Side chain edits in a minibinder against the QseC histidine kinase domain

The binder covered a long strip on two helices of the histidine kinase domain of QseC, a sensor protein from Escherichia coli. Nonpolar side chains lined the middle of the strip, with charged ones along its edges and in the connecting loop.

Target sequence: DAAHELRSPLTALKVQTEVAQLSDDDPQARKKALLQLHSGIDRATRLVDQLLTLSRLDSLDNLQDVAEIPLEDLLQSSVMDIYHTAQQAKIDVRLTLNAHSIKRTGQPLLLSLLVRNLLDNAVRYSPQGSVVDVTLNADNFIVRDNGPGVTPEALARIGERFYRPPGQTATGSGLGLSIVQRIAKLHGMNVEFGNAEQGGFEAKVSW

Starting design, an 81-residue minibinder: SVIESQETLQAQLAELLSIIIEAMDIVASYMAIDGKSDDYKKGRKRLNKLSHKGLDVIIEVEVEIKELAKAEAAERAAAAQ

In silico complex, binder last:
Amino acid sequence: DAAHELRSPLTALKVQTEVAQLSDDDPQARKKALLQLHSGIDRATRLVDQLLTLSRLDSLDNLQDVAEIPLEDLLQSSVMDIYHTAQQAKIDVRLTLNAHSIKRTGQPLLLSLLVRNLLDNAVRYSPQGSVVDVTLNADNFIVRDNGPGVTPEALARIGERFYRPPGQTATGSGLGLSIVQRIAKLHGMNVEFGNAEQGGFEAKVSW
Amino acid sequence: SVIESQETLQAQLAELLSIIIEAMDIVASYMAIDGKSDDYKKGRKRLNKLSHKGLDVIIEVEVEIKELAKAEAAERAAAAQ
């Protein structure tokens, strides 16, 4: 399955390059072929980067270069980092701090990657005009969107490598939540995925 | 060994990522250029070479994924004893 997922976008690159060659004399067809190439390459880049990340995480027994991390600062920085992307998608990202001075020992880059993957997921799969709520509590933080949520069948499988719920049109690889789970495991944290009572998908990271 | 297979796979995936990033840069650089220009045709030729090289690296990745699975199974079997 991993090999199949890698082969597909590179085969598409070869095919779309040939289509672009056949369209040299038609500017509209050529532009369409190049846009399809760009989209396919972008998907392949994301997939390979996520696979490489997972492989490196799978080979780690313990963390290196750990520091004491103020979680308030971590979440604030992550929300700022996604701000431009969220604004382009017309999504409002909000941070609520129900607890203060919460510090955890961890690897700063890995914890930032964990939060970014949760935020990317929430922004990517939320309808335009949605709100993404990030909440820090004493023993957890929560990323919740107000989109359609997932079916119970999909919920049982979410976080499996390469799993994408039926009816999804987004270009995700199905690896983002797997990366979250692996980073959390390395840090001794628990991750729970579910549907929020008022609607939407929710990821809770607890310690 | 599992560690040797993991390291080889990581190197192969890094090489594949490098190939794909170069392809992305070429596509982004040439999207607005006339289809008959020498620069566009050179870019298209480079993309074709990169696609073949990438598919060759994927063959190596496929082999290494199988070797990793075999190494992991051997370690599980040994641990069960």
């Amino acid at each position: 399955d991993a090999a199949h997922e890698l082969r597909s976008p590179l085969t598409a690159l070869k095919v779309q390059t040939e289509v672009a060659q056949l369209s040299d004399d038609d500017p509209q067809a050529r532009k369409k072929a190049l846009l399809q190439l760009h989209s396919g390459i972008d998907r392949a880049t994301r997939l390979v980067d996520q696979l490489l990340t997972l492989s490196r995480l799978d080979s780690l027994d313990n963390l290196q270069d750990v520091a004491e991390i103020p979680l308030e600062d971590l979440l604030q920085s992550s929300v700022m980092d996604i701000y431009h992307t969220a604004q382009q998608a017309k999504i409002d990202v909000r941070l609520t701090l129900n607890a203060h001075s919460i510090k955890r020992t961890g690897q700063p880059l890995l914890l930032s990657l964990l939060v970014r993957n949760l935020l990317d997921n929430a922004v990517r799969y939320s309808p335009q005009g949605s709100v993404v709520d990030v909440t820090l509590n004493a023993d957890n933080f929560i990323v919740r969107d107000n989109g359609p949520g997932v079916t119970p069948e999909a919920l049982a499988r979410i976080g499996e490598r390469f799993y994408r719920p039926p009816g999804q049109t987004a270009t995700g690889s199905g690896l983002g939540l797997s990366i979250v789970q692996r980073i959390a495991k390395l840090h001794g944290m628990n991750v729970e995925f579910g549907n929020a009572e008022q609607g939407g998908f929710e990821a809770k990271v607890s310690w | 060994s599992v560690i040797e297979s993991q390291e080889t796979l990581q190197a192969q995936l890094a090489e594949l990522l490098s190939i794909i990033i170069e392809a992305m840069d070429i596509v982004a650089s040439y999207m607005a250029i006339d289809g008959k220009s020498d620069d566009y045709k050179k870019g298209r030729k480079r993309l074709n070479k990169l696609s073949h090289k990438g598919l060759d690296v994927i063959i190596e990745v496929e082999v290494e994924i199988k070797e990793l699975a075999k190494a992991e199974a051997a370690e599980r079997a040994a641990a069960a004893q």

Nothing was measured in a laboratory: every structure and outcome here was computed. Each round began from the running best, initially the starting design, and was compared with it.

Round 1 changed binder glutamine 10 to tyrosine and tyrosine 30 to phenylalanine, which weakened predicted affinity. Gln10 had rested against target Leu52, Ser55 and Arg56, hydrogen bonding to Ser59 and the Ser55 backbone, while Tyr30 had only grazed target Leu34. Losing those bonds may have mattered, but the variant could not be placed reliably and neither edit was tried alone.

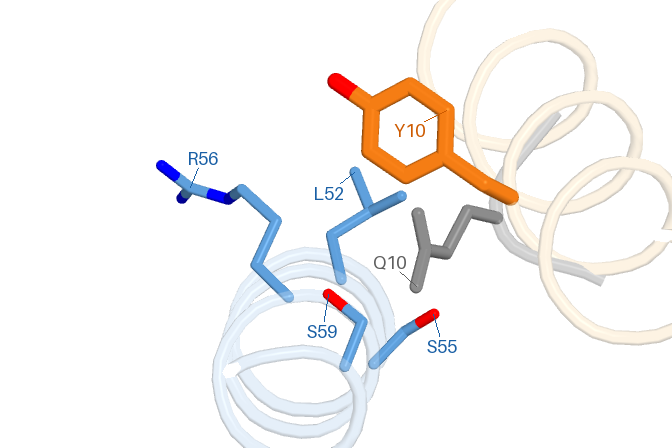
Glutamine 10 to tyrosine, with the old side chain gray, the new one orange, and target Leu52, Ser55, Arg56 and Ser59 blue. Here and below, any dashes link polar atoms that lie close in one sampled model; the text goes by what most predictions agree on, which may be fewer bonds.

When binder aspartate 34 to glutamine was modeled in round 2, the complex was greatly destabilized. Asp34, in the loop between the binder's helices, had only brushed target Arg30. Its negative charge may have suited that arginine or supported the loop, but so faint a contact did not explain the loss, and the variant gave no dependable structure.

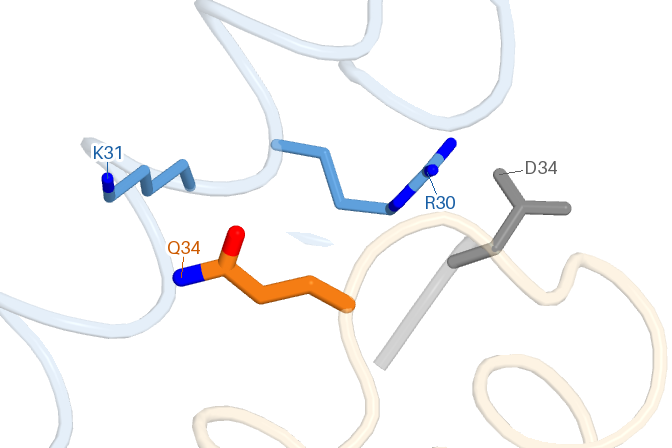
Aspartate 34 to glutamine, shown with target Arg30 and Lys31.

All told, the round 3 variant, glycine 54 to phenylalanine, was predicted to bind about as before. On the binder's second helix, the new ring packed against target Leu10, which glycine had scarcely reached. Binder Leu16 and Ile20 lost their own contacts with that leucine, suggesting that the ring mostly replaced existing packing.

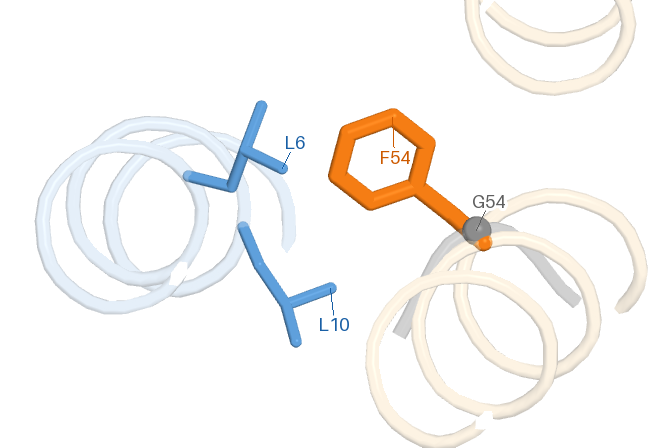
Glycine 54 to phenylalanine, shown with target Leu6 and Leu10.

Round 4 evaluated alanine 23 to leucine, and the resulting binder was predicted to be about as tight as the running best. Both side chains, on the binder's first helix, only skimmed target Ile41. Elsewhere, binder Asn48 gained a hydrogen bond to target Gln21, while binder Ser51 lost its packing on target Leu13 and Lys14.

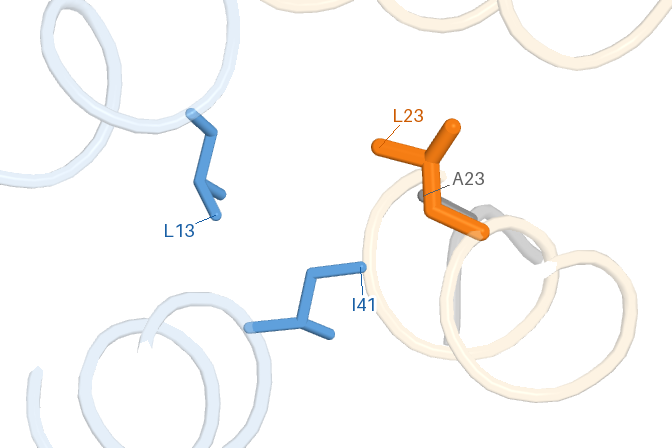
Alanine 23 to leucine, shown with target Leu13 and Ile41.

The modeled interface after binder leucine 13 to tryptophan, in round 5, was plausibly as stable as before. The large ring kept this first-helix position against target Leu51 and Leu52 and reached across to Ala2 and Leu6. However, binder Gln10 lost contact with target Leu52, and binder Leu16 with target Leu10, perhaps offsetting the wider reach.

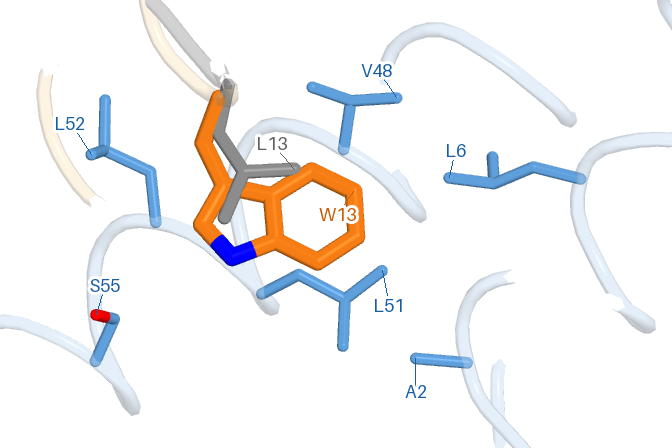
Leucine 13 to tryptophan, shown with target Ala2, Leu6, Leu51 and Leu52.

For binder valine 27 to glutamine with isoleucine 58 to serine, in round 6, the predicted change in binding was a decrease. Val27 had lain against target His38 and Ile41, and Ile58 against target Leu6, Arg7 and Leu10. Polar side chains probably covered these patches poorly, but no reliable complex emerged, and the two effects could not be separated.

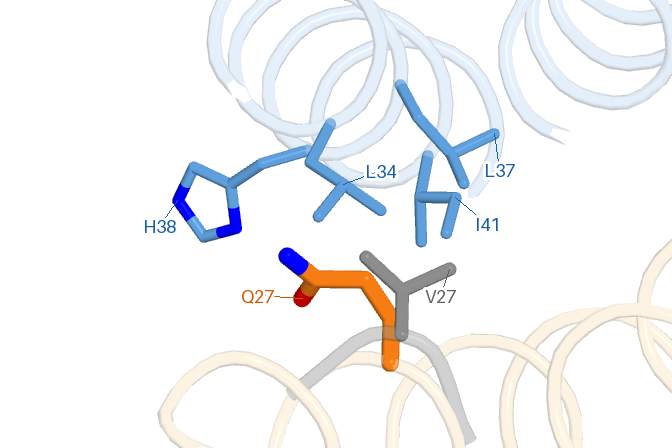
Valine 27 to glutamine, shown with target Leu34, Leu37, His38 and Ile41.

Round 7 changed binder isoleucine 20 to leucine, which greatly improved predicted affinity. Midway along the first helix, Ile20 had touched target Leu10, Ala44, Thr45 and Val48, and leucine kept all but Leu10. Binder Leu16 gained packing on target Leu6, and binder Val27 on target Leu34.

Leucine is the same size as isoleucine, but it branches farther from the backbone and fits a helix more readily. It may have let the helix seat better, although the contacts alone did not explain so large a gain. This design became the running best.

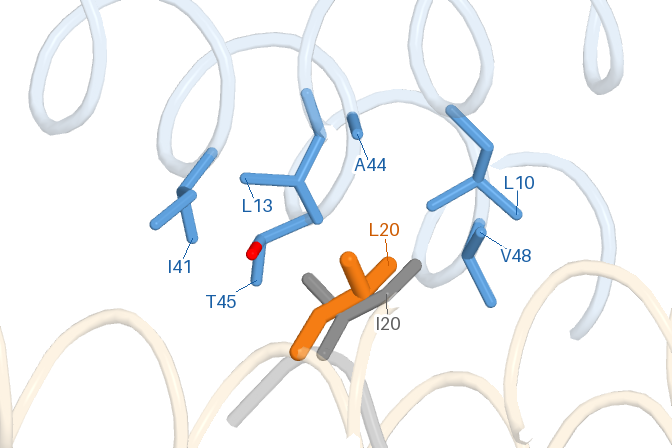
Isoleucine 20 to leucine, shown with target Leu10, Ala44, Thr45 and Val48.

When binder arginine 44 to threonine was modeled in round 8, the complex was stabilized. Arg44, on the second helix, had packed against target Gln21 and formed a salt bridge with Asp24. Threonine gave up the bridge and touched both Ala20 and Gln21, while binder Tyr40 gained a hydrogen bond to the target's Ala20 backbone. A shorter, uncharged side chain may have allowed a closer fit. The edit was carried forward with Leu20.

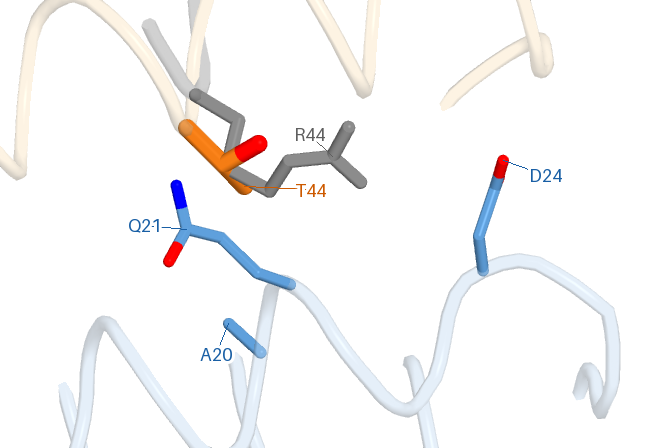
Arginine 44 to threonine, shown with target Ala20, Gln21 and Asp24.

All told, the round 9 variant, leucine 17 to arginine with glutamate 62 to aspartate, was predicted to bind slightly more weakly. Binder Leu17, on the first helix, had packed against target Val48 and Asp49; arginine formed a salt bridge with Asp49 but left Val48. On the binder's second helix, the shorter Asp62 still touched target Ala3 but lost the salt bridge to Arg7. Either edit could have contributed.

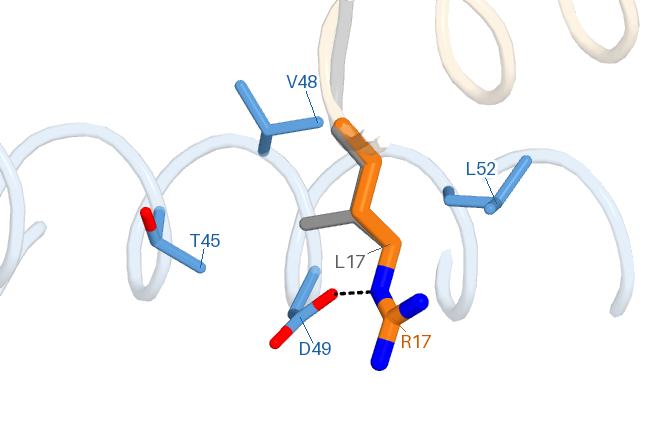
Leucine 17 to arginine, shown with target Thr45, Val48, Asp49 and Leu52.

Round 10 evaluated valine 27 to tyrosine, giving a binder expected to be about as tight as the running best. Tyrosine kept valine's contacts with target Leu34, Leu37 and His38 and hydrogen bonded to the Leu34 backbone, but it lost Ile41. Binder Tyr30 also came away from target Leu34, so gains and losses apparently balanced.

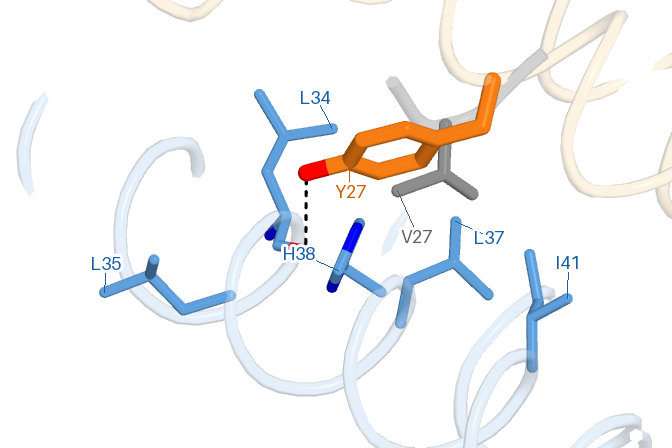
Valine 27 to tyrosine, shown with target Leu34, Leu37, His38 and Ile41.

In round 11, the modeled interface after binder leucine 17 to arginine and leucine 47 to valine was plausibly a little less stable. Arg17 again traded packing on target Val48 for a salt bridge with Asp49. On the binder's second helix, Val47 settled against target Thr17, where leucine had only grazed Thr17 and Leu37, but binder Thr44 lost its packing on target Ala20 and Gln21.

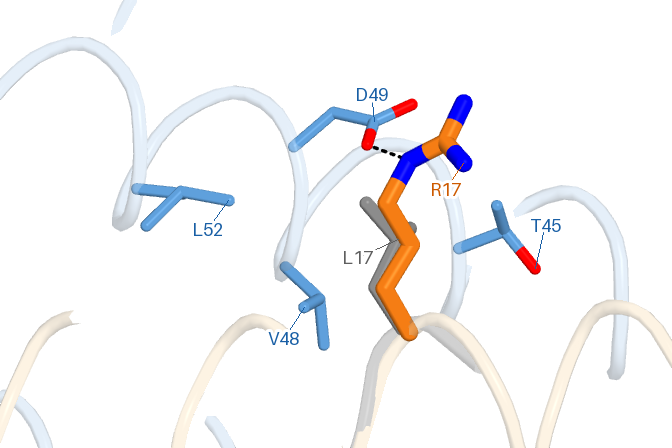
Leucine 17 to arginine, drawn beside target Thr45, Val48, Asp49 and Leu52.

For binder leucine 17 to arginine alone, in round 12, the computed change in binding was a decrease. The same exchange of target Val48 for an Asp49 salt bridge appeared, and binder Gln10 lost its hydrogen bond to target Ser59. With the edit isolated, the likely lesson was that nonpolar cover on Val48 was worth more than a charge pair, which must compete with water.

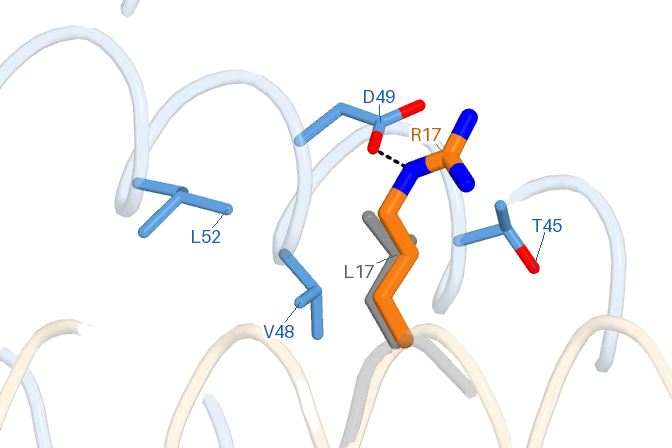
Leucine 17 to arginine, with target Thr45, Val48, Asp49 and Leu52 in view.

Round 13 changed binder threonine 44 to leucine, which left predicted affinity about as it was. Leucine touched target Ala20 and Gln21 just as threonine had. Binder Leu47 gained packing on target Leu13, Thr17 and Leu37, while binder Tyr40 lost its hydrogen bond to target Ala20. Either uncharged residue seemed to serve, and threonine stayed.

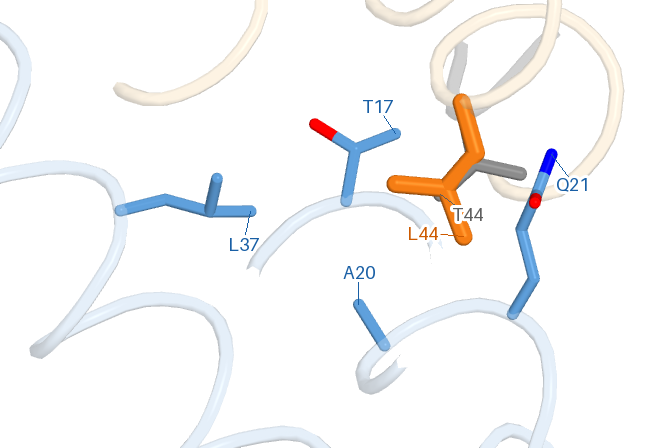
Threonine 44 to leucine, shown with target Thr17, Ala20, Gln21 and Leu37.

When binder leucine 13 to tyrosine and histidine 52 to aspartate were modeled in round 14, the complex was slightly stabilized. Tyr13 kept the contacts with target Leu51 and Leu52 and added Ser55. On the binder's second helix, His52 had simply rested against target Lys14, whereas the negative Asp52 formed a salt bridge with it. Binder Asn48 also gained a hydrogen bond to that lysine. Neither edit could be credited alone, and both entered the running best.

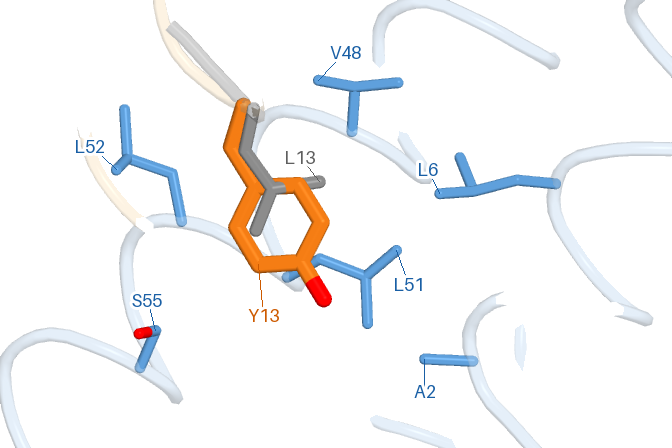
Leucine 13 to tyrosine, shown with target Leu51, Leu52 and Ser55.

All told, the round 15 variant, isoleucine 33 to methionine, was predicted to bind much the same. Neither side chain at this binder loop position made lasting contact with the target. Binder Lys41 lost its packing on target Asp24 at no evident cost.

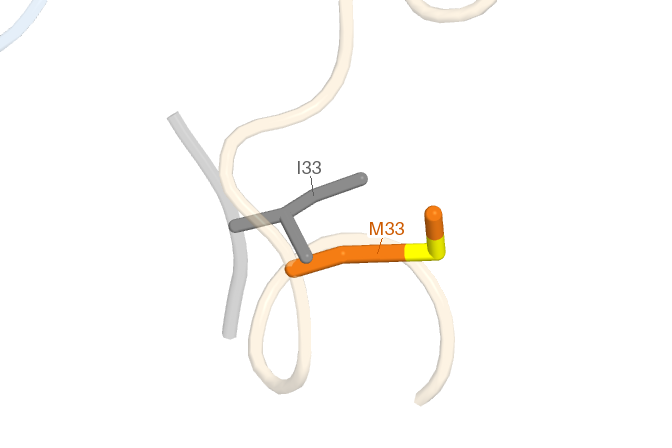
Isoleucine 33 to methionine, with no target residue near enough to draw.

Round 16 evaluated aspartate 25 to proline, and the resulting binder was predicted to be about as tight as the running best. Neither residue at this first-helix position engaged the target steadily. Proline usually strains a helix, and binder Leu16 and Ala23 did lose contact with target Leu6 and Ile41, respectively, yet no clear penalty followed.

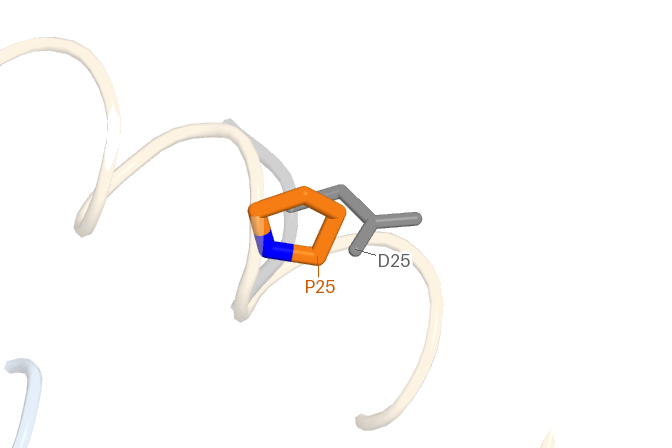
Aspartate 25 to proline, with no target residue near enough to draw.

The best design overall came from round 14 and carried leucine 13 to tyrosine, isoleucine 20 to leucine, arginine 44 to threonine and histidine 52 to aspartate. Its predicted binding ranked far above that of the start, and its interface was modeled with confidence.

Final design: SVIESQETLQAQYAELLSILIEAMDIVASYMAIDGKSDDYKKGTKRLNKLSDKGLDVIIEVEVEIKELAKAEAAERAAAAQ

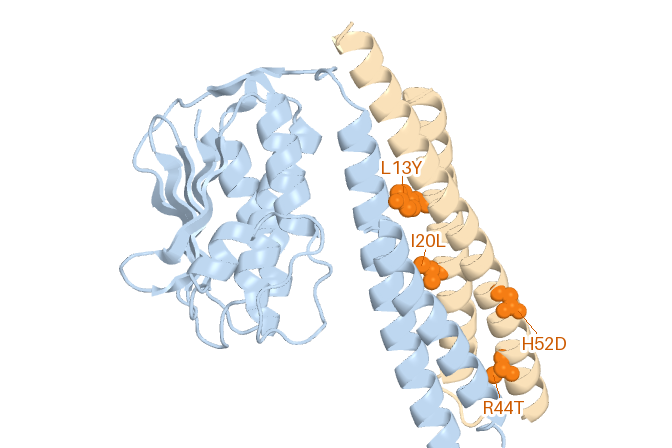
The whole final complex, with the target pale blue, the binder pale orange and the side chains that differ from the start as orange spheres.

Against this target, the predictions favored a well-fitted nonpolar face on the binder's first helix. The clearest preferences were leucine at position 20, against target Ile41, Ala44, Thr45 and Val48, and leucine over arginine at 17, against target Val48. Binder positions 13 and 27 accepted aliphatic or aromatic side chains. On the second helix, position 44 did better with threonine or leucine than with arginine, facing target Ala20 and Gln21, while binder Ile58 covered target Leu6 and Leu10.

Around that core, the favored design matched polar partners: binder Gln10 with target Ser55 and Ser59, binder Asp52 with target Lys14, and binder Glu62 with target Arg7, although these positions were only edited alongside others. The predictions argued against glutamine in place of binder Asp34, against making positions 27 and 58 polar together, and against pairing tyrosine at 10 with phenylalanine at 30. Extra bulk at 23 or 54 brought no predicted gain, and a new salt bridge was not favored where it cost the packing on target Val48.